# Fitting a minibinder to an NlpC/P60 protein

How can one small protein satisfy a surface that mixes aromatic rings, glycine-rich loops and charges of both signs? Covering nonpolar surface tends to help, but polar groups that lose their water need new partners. This is the problem posed by a site on an NlpC/P60 family protein from Roseibacillus.

Target sequence: MQTLFRFALVAGLLWAWISVSQAEGSSPLVTLLPSGKAQAAGHAPEMVKKAVAAGNKIVGKPYKWGGGHGVYEDTGYDCSGAASFLLREMGVMKGVRASKGFLTFGEAGEGEHLTIWVRTGHVFITVAGLRFDTHGEDAADGPHWTEEKRAKDKFQPRRLQRSSR

Starting binder, 63 residues: MLNVKFASPEEKEDFYAMLRTYEAAEREGREEEALEELGEKYGLAFDEEYLLKQYRRWKRQRQ

Predicted starting complex, target first:
């Protein structure tokens, strides 16, 4: 009797606590897989799914100086070539831009789910908080997804125009 | 020699010219000015962060 009451009370409280915590926490829209690919949640917005699918096509390709500027799909990419590929593959940009060219892309400010982070000398993209970049990791010199944050204070945020969709 | 992939032989020549230009500027304490000028001159594919990463490797190999 006494043992059954104790377990029932603890189990009930744990259930309520777990349910409340899960209900209040936001579900991640994007996760990083051990393969280096990203995965969009089934409930993610379509633009997030498109961005993840686009980036996954070139994850793991090497860094290449000038890569991704002369051909639609290349054997290697630099920072702006990789960013251009992602946005082109999503259908929200035409052609290719150098890093400087992204300073006038779309609208100023952070996007709800996708932000292009640009300065004259570098460009990277965040998709639902996951970073798509060619810089930072030894084994991933070239386009990759990473959970490692980087300082953004020298970068200007750009977001997609609603009309470009 | 650096282990860098290049889109063309011209871009390889340009890349090493950028390294030499930056080295000369570094000796004179003009690093920021040089990077701005290089970005202006080579702007289509200029990736400053990669250039500087490779510059440090290039200098180490020559010691």
């Amino acid at each position: 009797m006494q043992t059954l009451f104790r377990f029932a009370l603890v189990a009930g409280l744990l259930w309520a606590w777990i349910s409340v915590s899960q209900a209040e926490g936001s579900s991640p829209l994007v996760t990083l897989l051990p393969s280096g690919k990203a995965q969009a949640a089934g409930h993610a917005p379509e633009m997030v799914k498109k961005a993840v699918a686009a980036g996954n096509k070139i994850v793991g390709k090497p860094y290449k100086w000038g890569g991704g500027h002369g051909v639609y799909e290349d054997t290697g990419y630099d920072c702006s070539g990789a960013a251009s590929f992602l946005l082109r593959e999503m259908g929200v940009m035409k052609g290719v831009r150098a890093s400087k060219g992204f300073l006038t892309f779309g609208e100023a400010g952070e996007g709800e789910h996708l932000t292009i982070w640009v300065r004259t000398g570098h460009v990277f993209i965040t998709v639902a908080g996951l970073r798509f970049d060619t810089h930072g990791e030894d084994a991933a010199d070239g386009p990759h997804w990473t959970e490692e944050k980087r300082a953004k204070d020298k970068f200007q945020p750009r977001r997609l125009q609603r009309s470009s969709r | 020699m650096l282990n860098v992939k290049f889109a063309s032989p011209e871009e390889k020549e340009d890349f090493y010219a950028m390294l030499r230009t930056y080295e000369a500027a570094e000796r004179e304490g003009r690093e920021e000015e040089a990077l701005e000028e290089l970005g202006e001159k080579y702007g289509l594919a200029f990736d400053e962060e990669y250039l500087l990463k490779q510059y440090r490797r290039w200098k180490r190999q020559r010691q």

Every structure and binding effect here is computed, not measured. Each mutant is made from the best binder so far, the incumbent, and compared with it.

## 1. A45Y

Q: Binder loop residue Ala45 only grazes target Trp65, Gly66, His69 and Asp78. What is the expected effect of A45Y?

A: Binding likely improves, and this mutant becomes the incumbent. Tyr45 rests against target Gly66 and His69, probably covering surface that alanine can hardly reach.

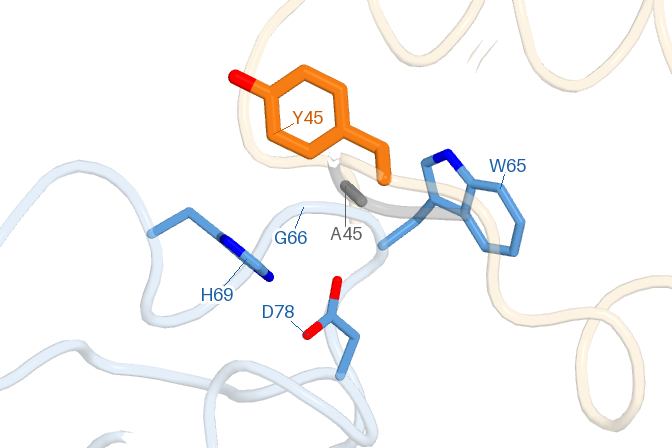
A45Y, with the old side chain gray, the new one orange, and target Trp65, Gly66, His69 and Asp78 blue. Throughout, dashed lines are the polar contacts of just the one model drawn; the text follows the consensus of the predictions, so the two can differ.

## 2. E49Q, Y50T, L51A

Q: In binder helix 3, Glu49 contacts target His122, His135 and Arg150; Tyr50 meets target Tyr63, Trp65 and Asp141; and Leu51 also touches Trp65. Are E49Q, Y50T and L51A together a good idea?

A: A very bad one, by prediction. No reliable pose emerges. Shrinking two tryptophan neighbors may contribute, but the three effects cannot be separated.

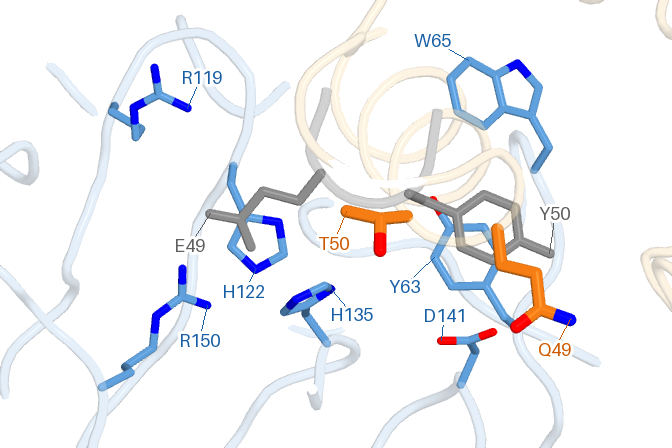
E49Q and Y50T, overlaid on the incumbent's pose, near target Tyr63, Trp65 and Arg150.

## 3. K5I

Q: Binder loop residue Lys5 lies against target Pro62 and Lys64 and shares a backbone hydrogen bond with Trp65. Is K5I bad news?

A: Neither good nor bad for predicted binding, so the incumbent stays. Ile5 keeps all three contacts, suggesting that the charge is dispensable.

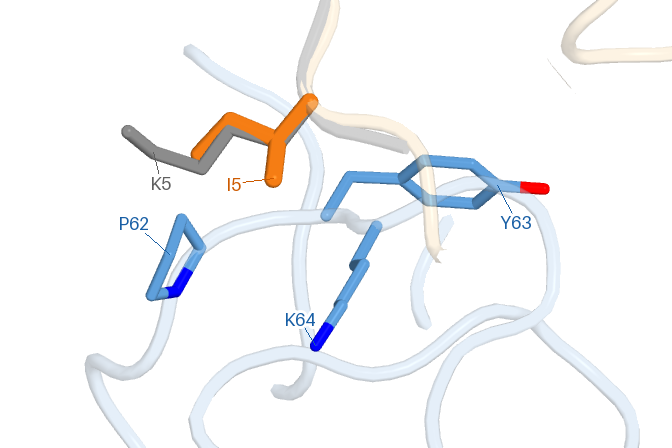
K5I beside target Pro62, Tyr63 and Lys64.

## 4. K5V

Q: Does K5V, replacing that same lysine beside target Pro62 and Lys64, damage the interface?

A: Yes, binding likely suffers. Val5 keeps the backbone bond but loses target Pro62, perhaps because it is a carbon shorter than isoleucine.

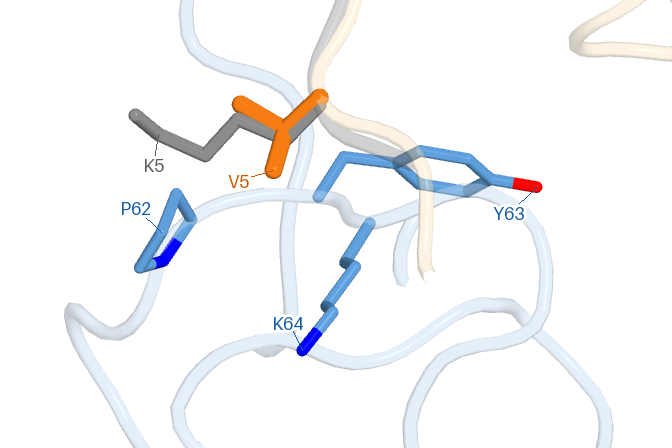
K5V beside target Pro62, Tyr63 and Lys64.

## 5. Y45D

Q: Binder Tyr45 covers target Gly66 and His69. True or false: Y45D weakens binding?

A: True, the mutant is predicted to bind less well. Asp45 merely brushes target His69, Asp78 and Ala98. Lost packing and a negative charge near Asp78 are both plausible costs.

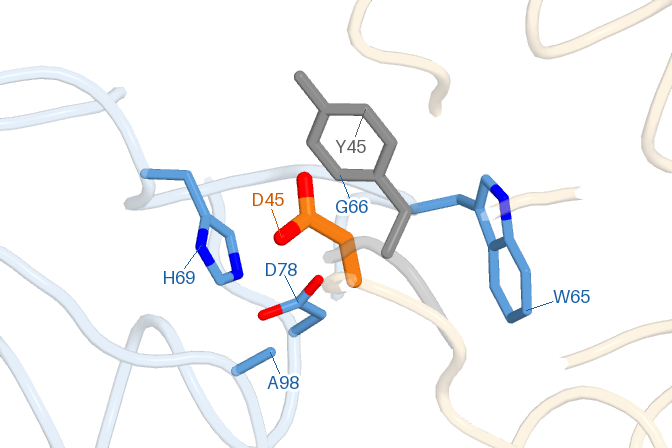
Y45D among target Gly66, His69, Asp78 and Ala98.

## 6. F6E

Q: Binder loop residue Phe6 leans on target Trp65. How should F6E compare with the incumbent?

A: Binding is likely much impaired, and the binder cannot be placed with confidence. A carboxylate is presumably a poor substitute for a nonpolar ring against tryptophan.

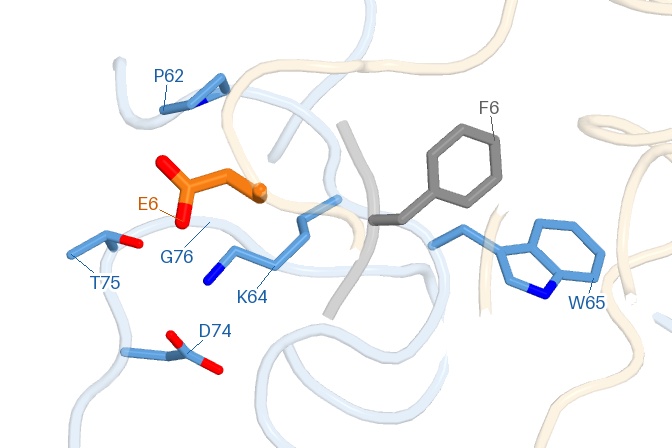
F6E, overlaid on the incumbent's pose, near target Pro62, Lys64 and Trp65.

## 7. F6L, E49P, R57Y

Q: Binder Phe6 touches target Trp65, while binder Glu49 and Arg57 form salt bridges with target Arg150 and Asp141, respectively. F6L, E49P and R57Y: good idea or bad?

A: Bad; predicted binding drops sharply, leaving no trustworthy pose. A lost ring, lost charges or proline in helix 3 could each be responsible.

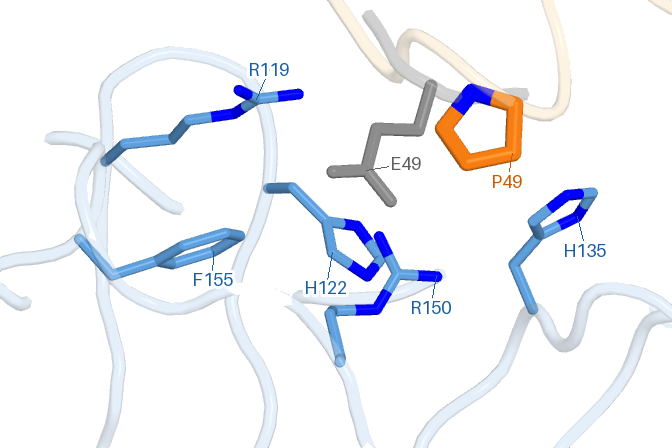
E49P near target His122, His135 and Arg150.

## 8. D47V

Q: Binder loop residue Asp47 touches target Trp65 and hydrogen-bonds to target Tyr63, His122 and the Cys79 backbone. Is D47V bad news?

A: Yes, very bad news for predicted binding, and the pose becomes uncertain. Valine's side chain cannot accept hydrogen bonds, so it probably leaves this polar pocket unsatisfied.

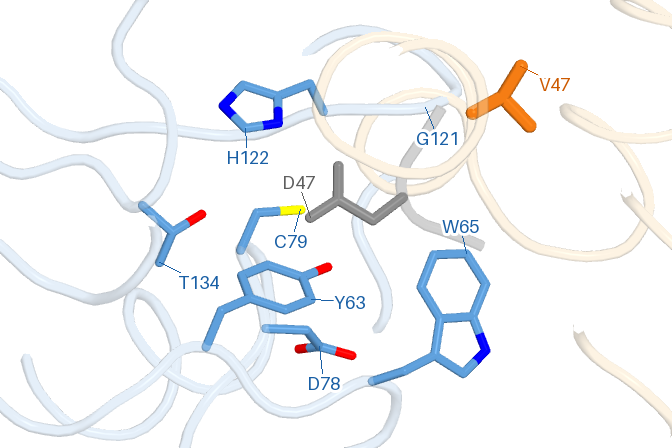
D47V, overlaid on the incumbent's pose, among target Tyr63, Cys79 and His122.

## 9. E49Q

Q: Binder Glu49 hydrogen-bonds to target His122 and pairs with Arg150. Does E49Q alone harm the interface?

A: Yes, binding likely weakens. Gln49 still touches target His122 and His135, but the His122 hydrogen bond goes and the Arg150 salt bridge becomes a hydrogen bond. For a side chain of this shape, charge seems to help.

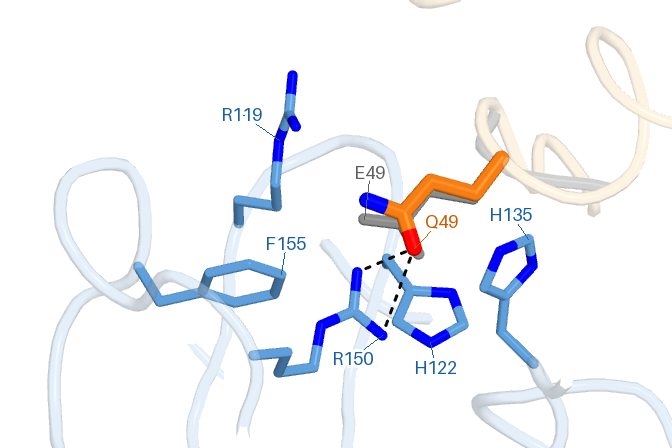
E49Q beside target His122, His135 and Arg150.

## 10. F15W

Q: Phe15, in binder helix 1, sits against target Trp65. True or false: F15W falls short of the incumbent?

A: True, and by a wide predicted margin. Trp15 still meets target Trp65, but binder Leu51 no longer does. The larger ring may crowd its neighbors.

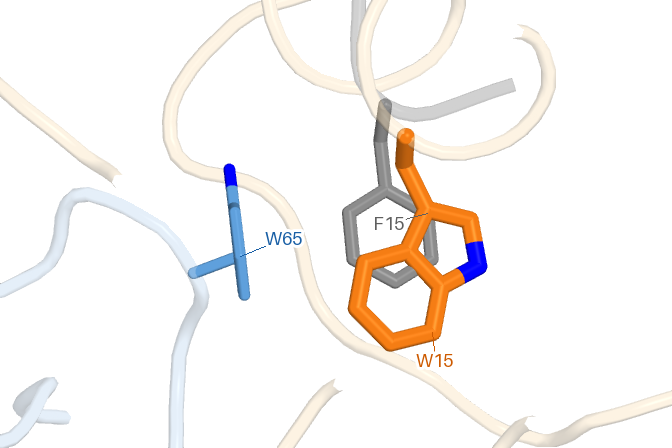
F15W beside target Trp65.

## 11. L51F

Q: Binder Leu51 reaches target Trp65 from helix 3. What do we expect of L51F?

A: Binding is likely impaired. Phe51 keeps the contact, but binder Ala7 loses its backbone hydrogen bond to target Trp65 and its contact with Gly66. Extra bulk may displace that loop.

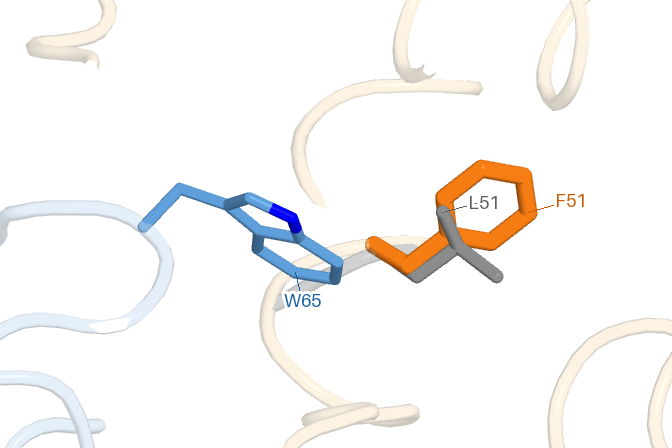
L51F beside target Trp65.

## 12. G43P, Y45P, E49Y

Q: Binder loop residue Gly43 grazes target Ala98, Tyr45 covers target Gly66 and His69, and Glu49 meets target His122, His135 and Arg150. Are G43P, Y45P and E49Y a good idea?

A: Yes, predicted affinity rises, and all three carry forward. The prolines preserve their predecessors' contacts, while Tyr49 lies against target His122, His135, Arg150 and Phe155. A stiffer loop or broader packing could help, but neither is isolated here.

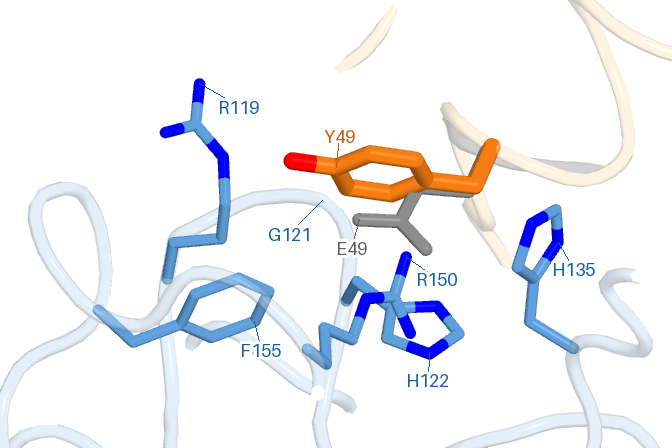
E49Y among target His122, His135, Arg150 and Phe155.

## 13. F15M, P45D, Y49E

Q: Binder Phe15 touches target Trp65, Pro45 meets target Gly66 and His69, and Tyr49 spans the patch around target Arg150. Are F15M, P45D and Y49E bad news?

A: Yes, computed binding falls. Met15 retains its contact and Glu49 restores the salt bridge, but Asp45 only skims target Trp65 and Gly66. That echoes Y45D, although the blame may be shared.

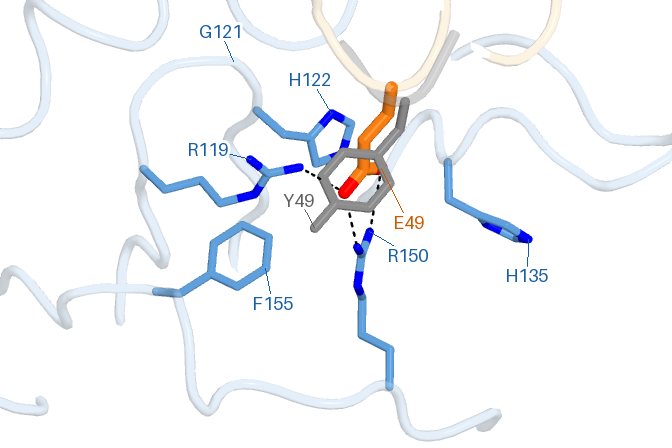
Y49E near target His122, Arg150 and Phe155.

## 14. E11Y

Q: Glu11, in binder helix 1, scarcely reaches target Trp65 and Gly66. Does E11Y damage the interface?

A: No, it likely benefits binding, giving a new incumbent. Tyr11 settles against both residues. The added cover apparently outweighs losing binder Leu51's contact with target Trp65 and binder Asp47's hydrogen bond to target Cys79.

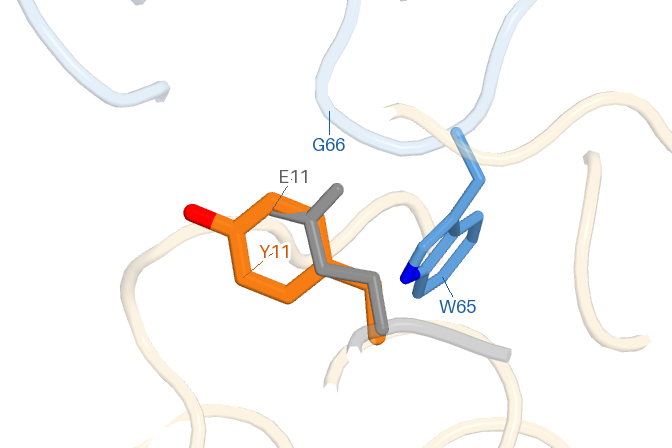
E11Y beside target Trp65 and Gly66.

## 15. F15Q

Q: Binder Phe15 still adjoins target Trp65. True or false: F15Q costs affinity?

A: True, predicted binding is far poorer, with no dependable pose. A polar amide probably cannot replace the ring in this hydrophobic cluster.

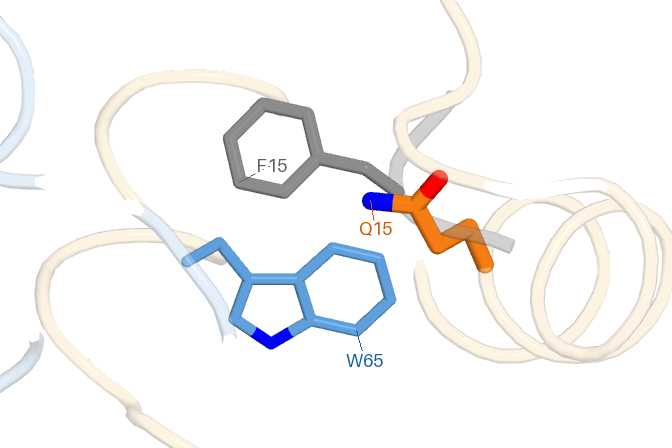
F15Q beside target Trp65.

## 16. Y49E

Q: Binder Tyr49 contacts target His122, His135, Arg150 and Phe155. What should Y49E do alone?

A: Binding is likely comparable, so tyrosine stays. Glu49 gives up target Phe155 but forms a salt bridge with Arg150. Charge and packing seem to trade evenly, which cautions against crediting E49Y for mutant 12.

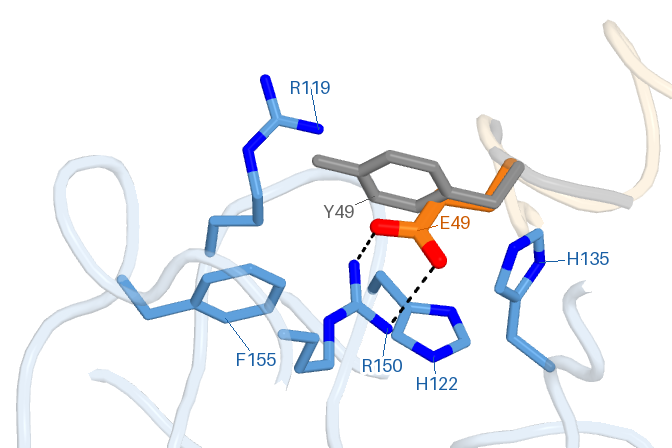
Y49E among target His122, His135, Arg150 and Phe155.

## 17. E40D, P43D, Y50I

Q: Glu40, in binder helix 2, pairs with target Lys100; binder Pro43 grazes target Ala98; and binder Tyr50 meets target Tyr63, Trp65 and Asp141. E40D, P43D and Y50I: good idea or bad?

A: Bad; modelled binding drops. Asp40 and Ile50 keep the same partners, and Asp43 touches target Lys100, so these contacts explain little. Elsewhere, binder Arg57 loses its salt bridge with target Asp141, which may contribute.

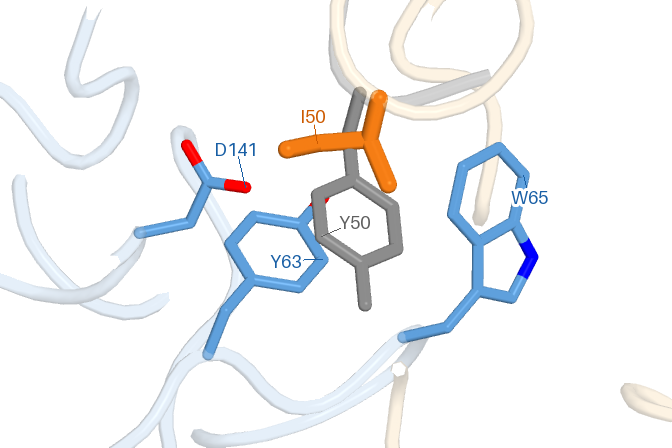
Y50I among target Tyr63, Trp65 and Asp141.

## 18. F6Q

Q: Binder Phe6 rests on target Trp65. Is F6Q bad news?

A: Yes, predicted binding falls steeply, and no convincing pose is found. Neutral glutamine fares like glutamate, suggesting that losing the nonpolar ring matters regardless of charge.

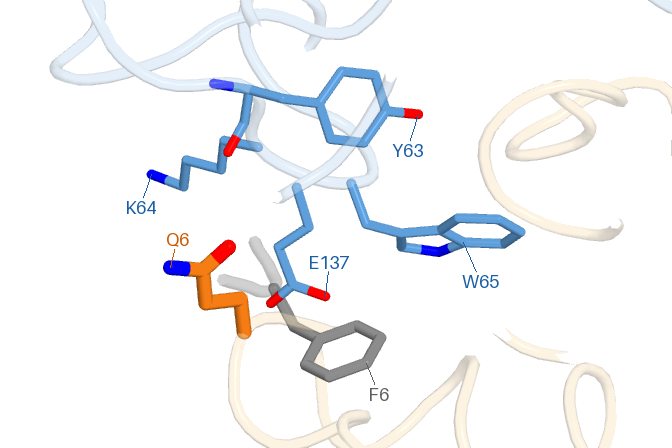
F6Q near target Tyr63, Lys64 and Trp65.

## What this target wants

The best design is mutant 14, predicted to bind far better than the start, with a confidently modelled interface. Relative to the start, it carries E11Y, G43P, A45P and E49Y.

Final binder: MLNVKFASPEYKEDFYAMLRTYEAAEREGREEEALEELGEKYPLPFDEYYLLKQYRRWKRQRQ

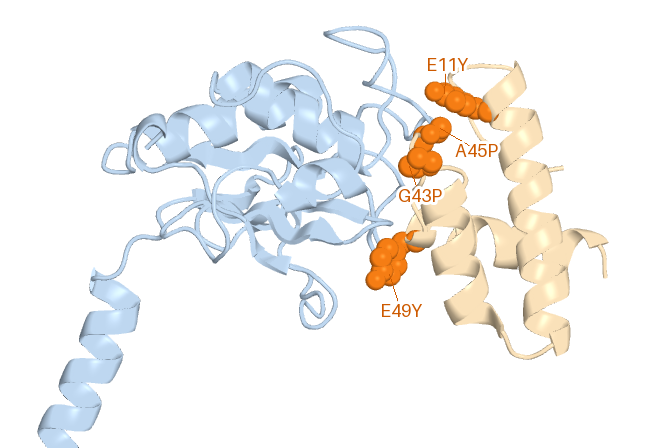
The final complex, with the target pale blue, the binder pale orange, and side chains that differ from the start as orange spheres.

The predictions favor a closely fitted hydrophobic shell around target Trp65, with phenylalanine at binder positions 6 and 15 and tyrosine at 11. Binder Tyr50 also belongs to this shell, though it is never mutated alone. Polar replacements at 6 or 15 are best avoided, as is extra bulk at 15 or 51.

In the binder's loops, the predictions favor Asp47 for hydrogen bonds to target Tyr63 and His122. Position 45 suits tyrosine or proline against target Gly66, but not aspartate. Position 5 accepts lysine or isoleucine, both of which reach target Pro62 where valine does not.

Binder position 49 can face target Arg150 with either glutamate's charge or tyrosine's ring, while glutamine does less well. Around the edge, the final model pairs binder Glu40 with target Lys100, binder Glu48 with target Arg119, and binder Lys53 and Arg57 with target Asp141, although no mutant isolates the worth of these salt bridges.